Mutations in a nanobody directed at a thioredoxin-like fold protein

The target was a thioredoxin-like fold domain-containing protein from a Dehalococcoidia bacterium.

Target sequence, possibly a single domain of the protein: MAQRELYLYVVDGCETCQRARARLESCKTIAARGTLVVRSLSEPSTKRPAALVGVPSVMLEGEIIAMGTPDCCAVGALLAAMDRE

Starting nanobody, numbered sequentially along the chain: QVQLVESGGGSVQAGGSLRLSCVASGDTFRIYKMGWFRQAPGKEREGVAALIVSGGSTYYADSVKGRFTVSLDNAKNTVYLQMNSLKPEDTALYYCAALVFLPRPSRGRRFRRYWGQGTQVTVSA

Predicted starting complex, target first:
């Protein structure tokens, strides 16, 4: 059973990023279906995905699924759809 | 299966405008996201702008924010890229892309990307 990793790309000092992180960390629909992994582009070791165009970016399978202030319901619905056979 | 056909490319002087169109056909109900990438000679292909079909969220590369606008006409299955205030560094082959949500996983993935053939945009000084 594959555990889905949902990435949130951020930079230090970004207020919109902080709000996006707080929103996603509170989403029970994400915790139930996968793991939220926060990556800071301000860290020198963080590799930038090819599809990334800005922050905050919520990414799944290397694709942007939300930017700005993410909608827990929309992200949760997508994760639920990915689990359906 | 999704087919994408771009149009609207051409040559324009710096400061000018162009509007690109991309018509999608085939299994368009499963399109999750449509957008635009570009590739200049000697450079890697880069994302430019995209629109998530459900909810209509848009996003842009920093280099084009405020100058480019992506939009979707659902009735015509057509995504547009309005490009204003063009600069010579916008010169590139522009590709339409569609990200399809697969009904079943394929090779462990639920997303599949389809590409158009590209349309050339040339901006002269």
């Amino acid at each position: 059973m594959a555990q889905r990793e949902l990435y949130l790309y951020v930079v230090d000092g970004c207020e919109t990023c902080q709000r996006a992180r707080a929103r996603l960390e509170s989403c029970k629909t994400i915790a139930a279906r996968g793991t939220l992994v926060v990556r800071s582009l301000s860290e020198p070791s963080t590799k930038r995905p090819a599809a990334l165009v800005g922050v905050p970016s919520v990414m799944l399978e290397g694709e942007i699924i939300a930017m700005g202030t993410p909608d827990c319901c929309a992200v949760g619905a997508l994760l639920a759809a990915m689990d359906r056979e | 299966q999704v087919q994408l056909v771009e149009s609207g490319g051409g040559s324009v002087q710096a400061g000018g405008s162009l509007r690109l169109s991309c018509v999608a056909s085939g299994d368009t109900f499963r399109i999750y996201k449509m957008g635009w990438f570009r590739q200049a000679p000697g450079k890697e292909r880069e994302g430019v702008a995209a629109l998530i079909v459900s909810g209509g969220s848009t996003y842009y590369a920093d280099s084009v924010k405020g100058r480019f606008t992506v939009s979707l006409d659902n009735a015509k299955n057509t995504v547009y890229l309005q490009m204003n205030s063009l600069k010579p560094e916008d010169t590139a082959l522009y590709y339409c892309a569609a990200l399809v949500f697969l009904p079943r996983p394929s090779r462990g993935r639920r997303f599949r990307r389809y590409w158009g053939q590209g349309t050339q945009v040339t901006v002269s000084a």

All structures and effects on binding described here were computed from predictions of the interface, and none was measured.

The first step was R109K, in CDR3 of the nanobody, where Arg109 lay against target Glu61 and hydrogen-bonded to its backbone. Versus the starting design, R109K was predicted to bind worse. Lysine stayed against Glu61 without the hydrogen bond, and the neighbouring binder Arg110 lost its bonds to the backbone of target Ala81 and Arg84. Positive charge alone was apparently insufficient, and arginine's guanidinium group may have helped position the loop.

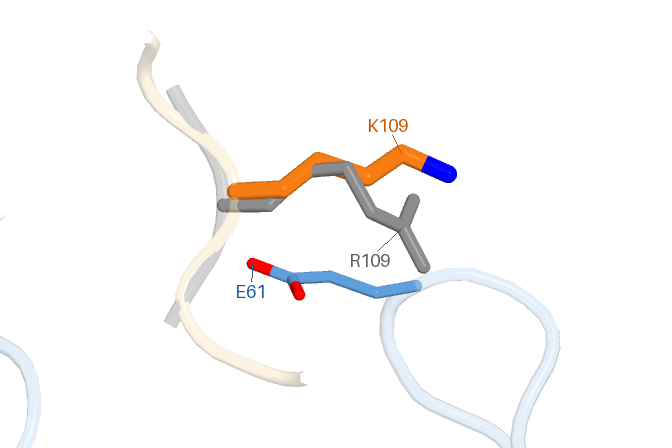
R109K beside target Glu61, with the old side chain in gray, the new one in orange and the target in blue. Dashes in these pictures mark polar contacts in a single prediction; a bond that most other predictions lack is treated as absent in the text.

Step 2 tested L99Y at a CDR3 leucine that rested against target Glu63. With this mutation, the nanobody was expected to bind far less strongly. No reliable bound arrangement emerged, so the tyrosine's contacts could not be assessed. One possibility is that the space beside Glu63 was too small for an aromatic ring.

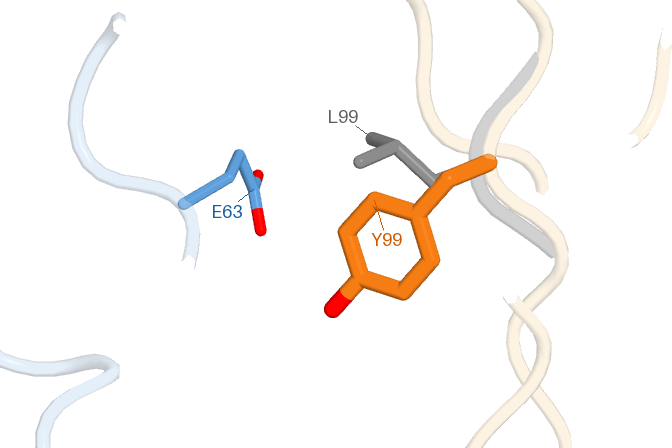
L99Y laid onto the earlier design's pose, with target Glu63.

Step 3 combined G108D and F111V in CDR3. Gly108 only grazed target Glu61, whereas Phe111 contacted Glu61, Glu63, Ile65 and Leu78 and bonded to Glu61 through its own backbone. The binding prediction for the pair was a large loss. The complex could not be modelled with confidence. An acid near Glu61 and the removal of a large hydrophobic ring were both plausible causes, and this step could not separate them.

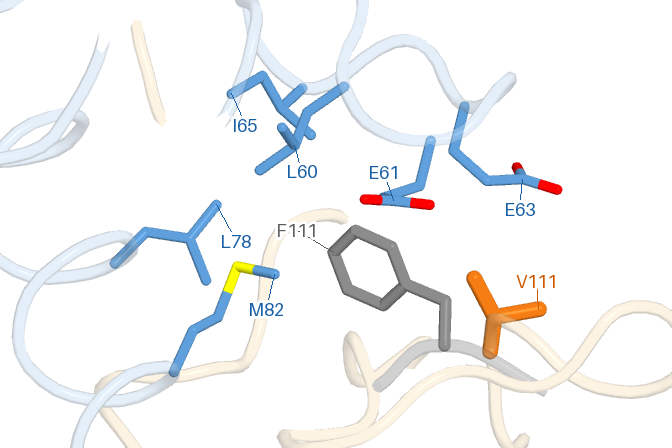
F111V among target Leu60, Glu61, Glu63, Ile65, Leu78 and Met82.

In step 4, R109S replaced the arginine bonded to the target Glu61 backbone with a short polar residue. Compared with the current lead, still the starting design, it was predicted to bind worse. Serine touched Glu61 and formed a hydrogen bond with it, but binder Phe111 lost its backbone bond to Glu61 and its close contact with Glu61 and Ile65. As with lysine, the disturbance reached a neighbour, suggesting that Arg109 supported this stretch of CDR3.

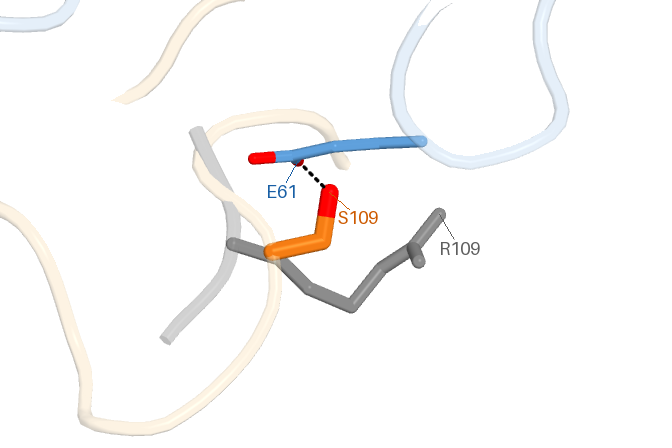
R109S next to target Glu61.

Step 5 introduced G108Q alone, at the CDR3 glycine on the fringe of target Glu61. The mutated nanobody was expected to bind much less strongly. Gln108 found no consistent partner on the target, and although binder Phe111 gained contact with Leu60, Arg110 lost its bonds to the Ala81 and Arg84 backbone. Glycine can adopt backbone angles that other residues resist, and the loop may have depended on that freedom.

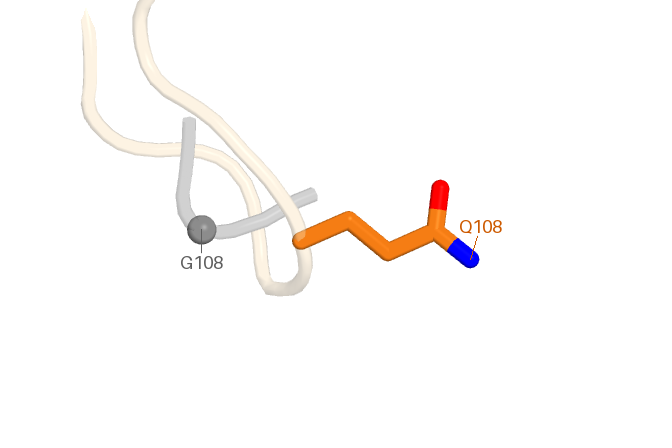
G108Q, with no target residue close enough to be drawn.

Step 6 paired F101W with F111Y. In CDR3, Phe101 lay against the target's helical residues Leu78, Ala81 and Met82, while Phe111 stretched from Glu61 and Glu63 to Ile65 and Leu78. The computed effect on binding was a large loss. The prediction gave no dependable placement for the nanobody. Both mutations added bulk and a polar group at a largely hydrophobic surface, but their separate effects were unresolved.

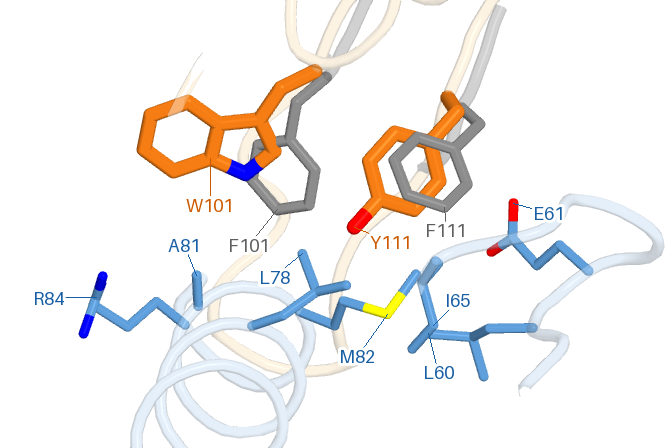
F101W and F111Y laid onto the earlier design's pose, with target Leu60, Glu61, Ile65, Leu78, Ala81, Met82 and Arg84.

Step 7, F101Y, added only a hydroxyl to the ring that met target Leu78, Ala81 and Met82. Against the current lead, it was predicted to bind far worse. Tyrosine kept the same partners and binder Phe111 gained Leu60, but Arg110 lost its bond to the Ala81 backbone. These small shifts hardly explained so large an effect. The hydroxyl may have been costly to bury against a nonpolar patch.

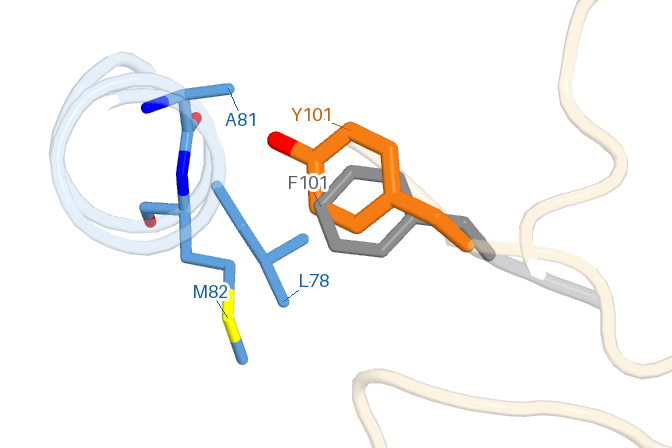
F101Y against target Leu78, Ala81 and Met82.

Step 8 moved to CDR1 with K33Q. Lys33 formed a salt bridge with target Glu63 and a hydrogen bond to the Ile64 backbone. With glutamine there, the nanobody was expected to bind less strongly. The backbone bond survived, but the salt bridge did not, and in CDR2, Ile52 lost target Ile65 while Tyr59 lost Val53 and Ile64. The cost probably reflected giving up the charge pair and loosening CDR2 with nothing gained in return.

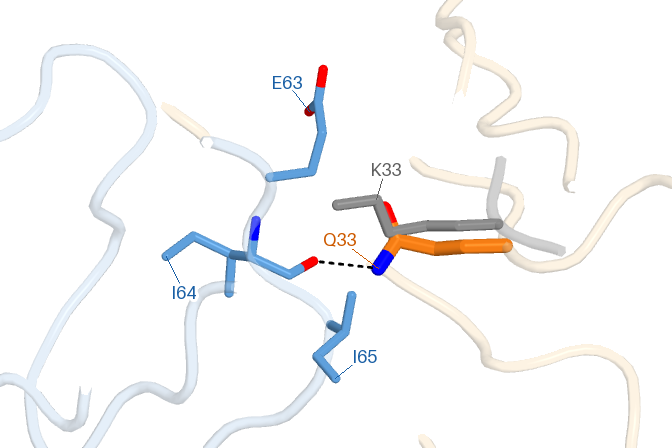
K33Q with target Glu63, Ile64 and Ile65.

Step 9 tested L99V, shortening the CDR3 leucine beside target Glu63. The binding prediction was a gain, and the variant became the current lead. Valine kept the contact with Glu63, binder Lys33 now also lay against that residue, and Phe111 reached Leu60. Together with the tyrosine result, this suggested a tight space in which a compact side chain let its neighbours settle closer to the target.

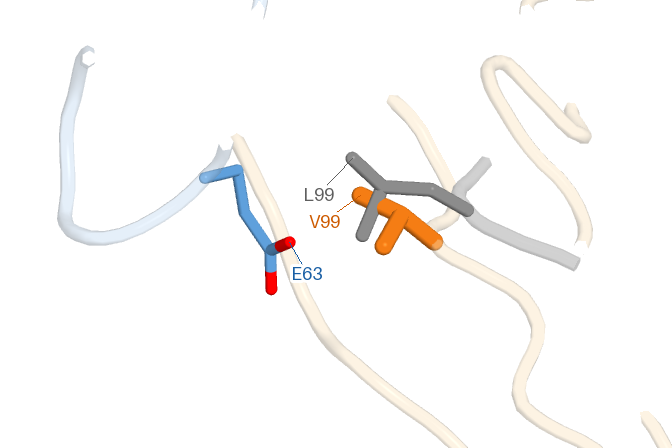
L99V beside target Glu63.

Step 10 added K33N and Y59M to that lead. Lys33 in CDR1 held target Glu63 by a salt bridge and bonded to the Ile64 backbone, and Tyr59 in CDR2 contacted Val53, Ile64 and Met67. Versus the current lead, the pair was predicted to bind better, and both mutations were carried forward with L99V. Asn33 retained only the Ile64 bond. Met59 left Ile64, kept Val53 and Met67, and extended along the target loop to Gly54, Val55 and Pro56. Binder Tyr32 gained a bond to the Ile65 backbone, and binder Ala50 met Val53 and Met67. A flexible methionine may have suited this nonpolar loop, with the added contacts outweighing the lost salt bridge, but neither mutation was tested alone.

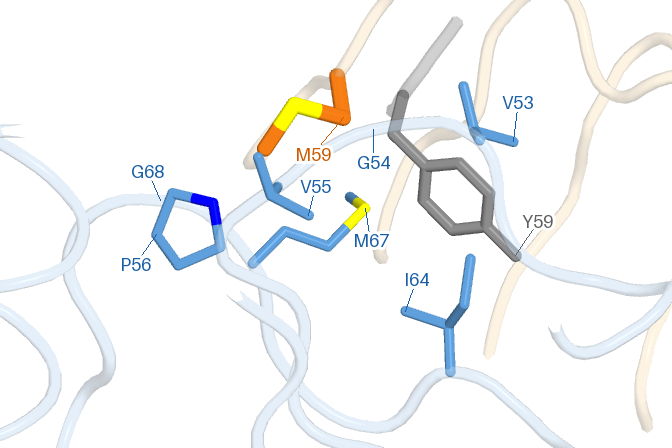
Y59M with target Val53, Gly54, Val55, Pro56, Ile64, Met67 and Gly68.

Step 11 was R110T in CDR3. Arg110 lay against target Met82, hydrogen-bonded to the backbone of Ala81, Met82 and Arg84, and used its own backbone to bond to Glu61. The mutated nanobody was expected to bind less strongly. Threonine kept the Met82 contact and the bond to Glu61, and added another to Glu61, but the bonds to residues 81 to 84 disappeared. Binder Phe101 also lost Ala81, while Arg109 and Phe111 loosened their hold on Glu61. Threonine was probably too short to reach the carbonyls at the end of the target helix, which are natural partners for arginine.

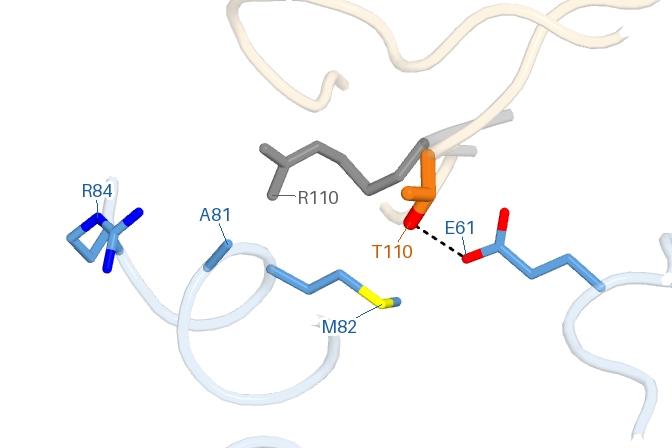
R110T with target Glu61, Ala81, Met82 and Arg84.

In step 12, R113G removed a CDR3 side chain that rested against target Glu63 and formed a salt bridge with it. The computed outcome for binding was a large loss. The nanobody adopted a different pose, with Gly113 only brushing Glu63 and Ile64. Since the lead no longer had Lys33, Arg113 had been the remaining charge partner of Glu63, and it probably helped fix the orientation of the binder.

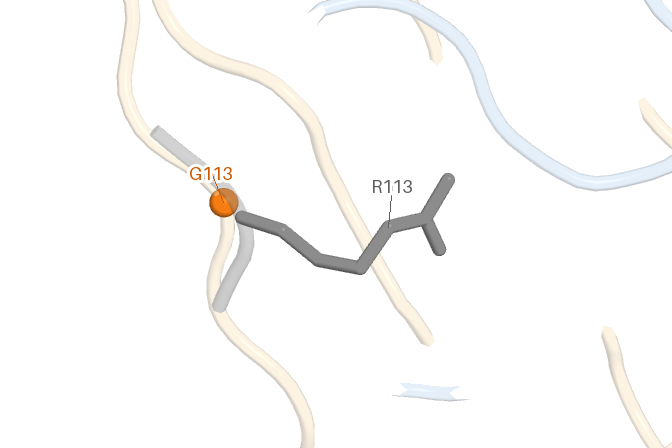
R113G with the old binder laid onto the new pose, and no target residue close enough to be drawn.

Step 13 tested L51Q at a CDR2 leucine in marginal contact with target Met67. Relative to the current lead, it was predicted to bind about equally well, and it was not retained. Glutamine remained just as peripheral, although binder Ala50 lost contact with Val53. This side chain appeared to contribute little to the interface.

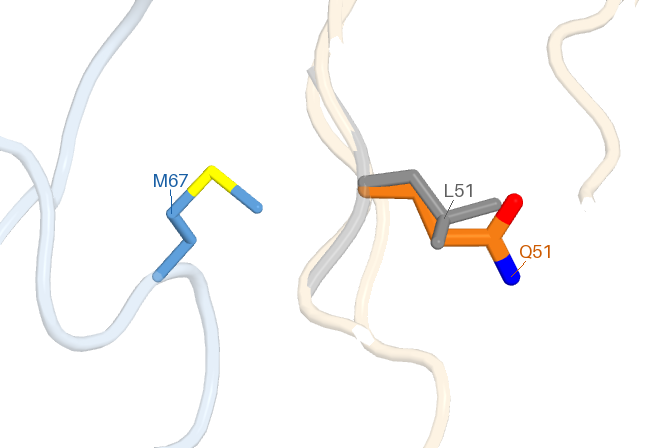
L51Q near target Met67.

Step 14, V99K, placed a positive charge at the CDR3 valine that touched target Glu63. With this mutation, the nanobody was expected to bind far less strongly. Lys99 kept the contact and formed a salt bridge with Glu63, yet binder Ala50, Met59 and Arg109 lost their close contacts with Val53, Pro56 and Glu61, respectively. The long side chain probably crowded a site better suited to valine, at a cost the new charge pair could not repay.

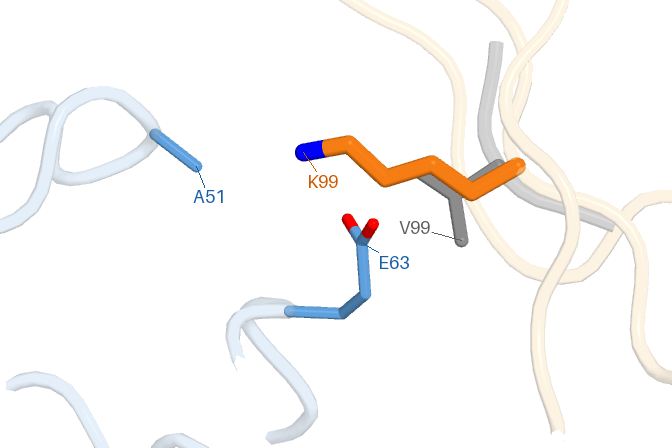
V99K with target Ala51 and Glu63.

Step 15 combined T58N in CDR2 with F111Y in CDR3. Thr58 only skimmed target Met67, while Phe111 now contacted Glu61, Ile65, Leu78 and Met82 and retained its backbone bond to Glu61. The binding prediction was a large loss. Asn58 had no stable target contact. Tyr111 lay against Leu60, Glu63 and Ile65, having lost Glu61, Leu78 and Met82, and binder Phe101 lost Ala81. The displaced ring was the likelier cause, although a contribution from T58N could not be excluded.

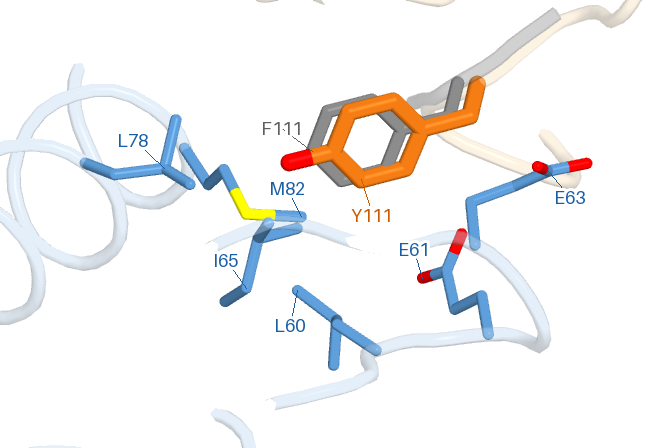
F111Y among target Leu60, Glu61, Glu63, Ile65, Leu78 and Met82.

Step 16 introduced S57G at a CDR2 serine that scarcely reached target Met67. Versus the current lead, it was predicted to bind about as well, and the lead was unchanged. Glycine stayed at the edge of Met67, and binder Ala50 lost Val53. The serine hydroxyl seemed to have no important role at the interface.

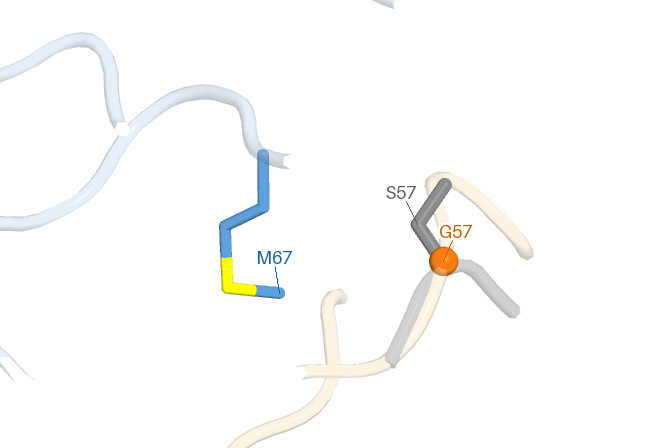
S57G near target Met67.

Step 17 tested R113Y at the CDR3 arginine that formed a salt bridge with target Glu63. The mutated nanobody was expected to bind much less strongly. No trustworthy model of the complex was obtained. Since neither glycine nor a bulky tyrosine could stand in for arginine, the position probably required a positive charge within reach of Glu63.

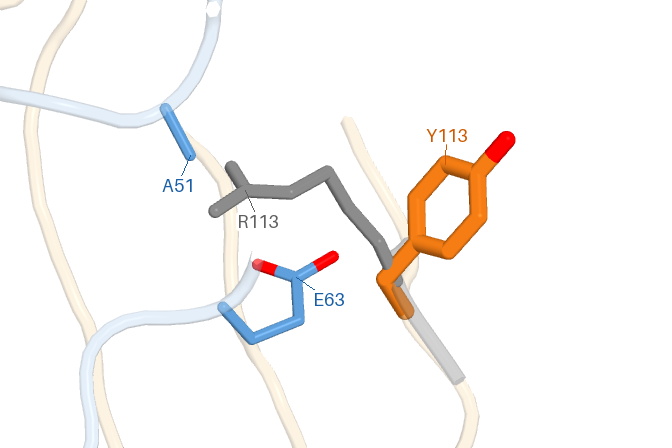
R113Y laid onto the earlier design's pose, with target Ala51 and Glu63.

Step 18 applied F111V alone to the CDR3 ring that contacted target Glu61, Ile65, Leu78 and Met82. The computed effect on binding was a large loss. Valine kept the backbone bond to Glu61 and touched Glu61 and Glu63, but reached none of those hydrophobic partners. Binder Arg109 shifted from Glu61 to Met82, where it formed a backbone bond, and binder Arg104 came near the like-charged target Arg4. Met59 also lost Val53, and Phe101 lost Ala81. Phenylalanine's nonpolar ring probably anchored CDR3 between the target's strand and helix, a role that neither valine nor tyrosine appeared to fill.

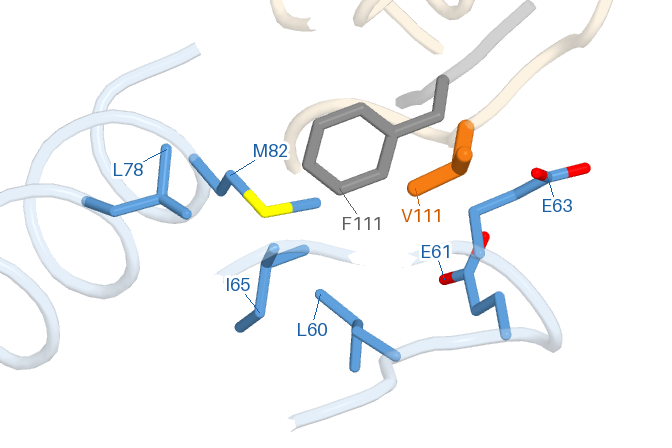
F111V among target Leu60, Glu61, Glu63, Ile65, Leu78 and Met82.

The best design overall was that of step 10, carrying K33N, Y59M and L99V. It was predicted to bind far better than the starting nanobody, and its interface was modelled with confidence.

Final sequence: QVQLVESGGGSVQAGGSLRLSCVASGDTFRIYNMGWFRQAPGKEREGVAALIVSGGSTMYADSVKGRFTVSLDNAKNTVYLQMNSLKPEDTALYYCAAVVFLPRPSRGRRFRRYWGQGTQVTVSA

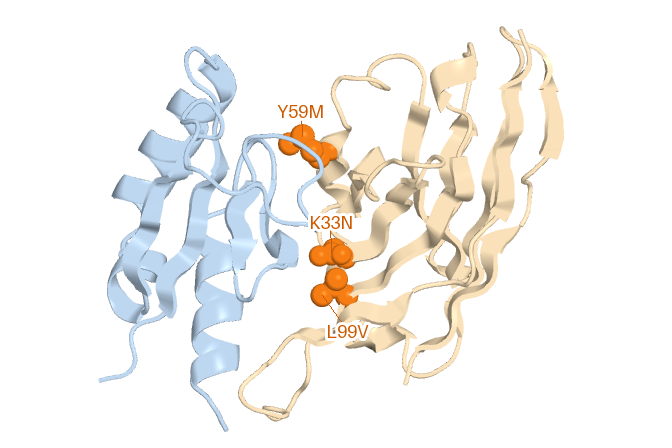
The final complex, with the target in pale blue, the binder in pale orange and the side chains that differ from the start as orange spheres.

For this target, the predictions favored an interface built around CDR3. Phenylalanine at binder positions 101 and 111 covered the hydrophobic surface formed by target Ile65, Leu78, Ala81 and Met82. Arginine was preferred at 109 beside Glu61, at 110 for the backbone of Ala81, Met82 and Arg84, and at 113 for the salt bridge with Glu63. Position 99 favored a small hydrophobic side chain, and position 108 favored glycine.

Outside CDR3, the predictions favored Asn33 and Met59 as a pair, the first bonding to the target Ile64 backbone and the second lying along Val53 to Pro56 and Met67. Binder Tyr32 against Ile65 and Leu78, Ala50 and Ile52 around Met67, and framework Phe37 against target Ala51 completed the modelled interface, though none was mutated. Binder positions 51 and 57 tolerated the substitutions tried without a predicted gain.

The predictions argued against making either phenylalanine more polar, shrinking Phe111, placing a long or bulky residue at 99, adding a side chain at 108, or replacing the arginines at 109, 110 and 113. A new hydrogen bond or salt bridge did not improve predicted binding when it came at the expense of the surrounding contacts.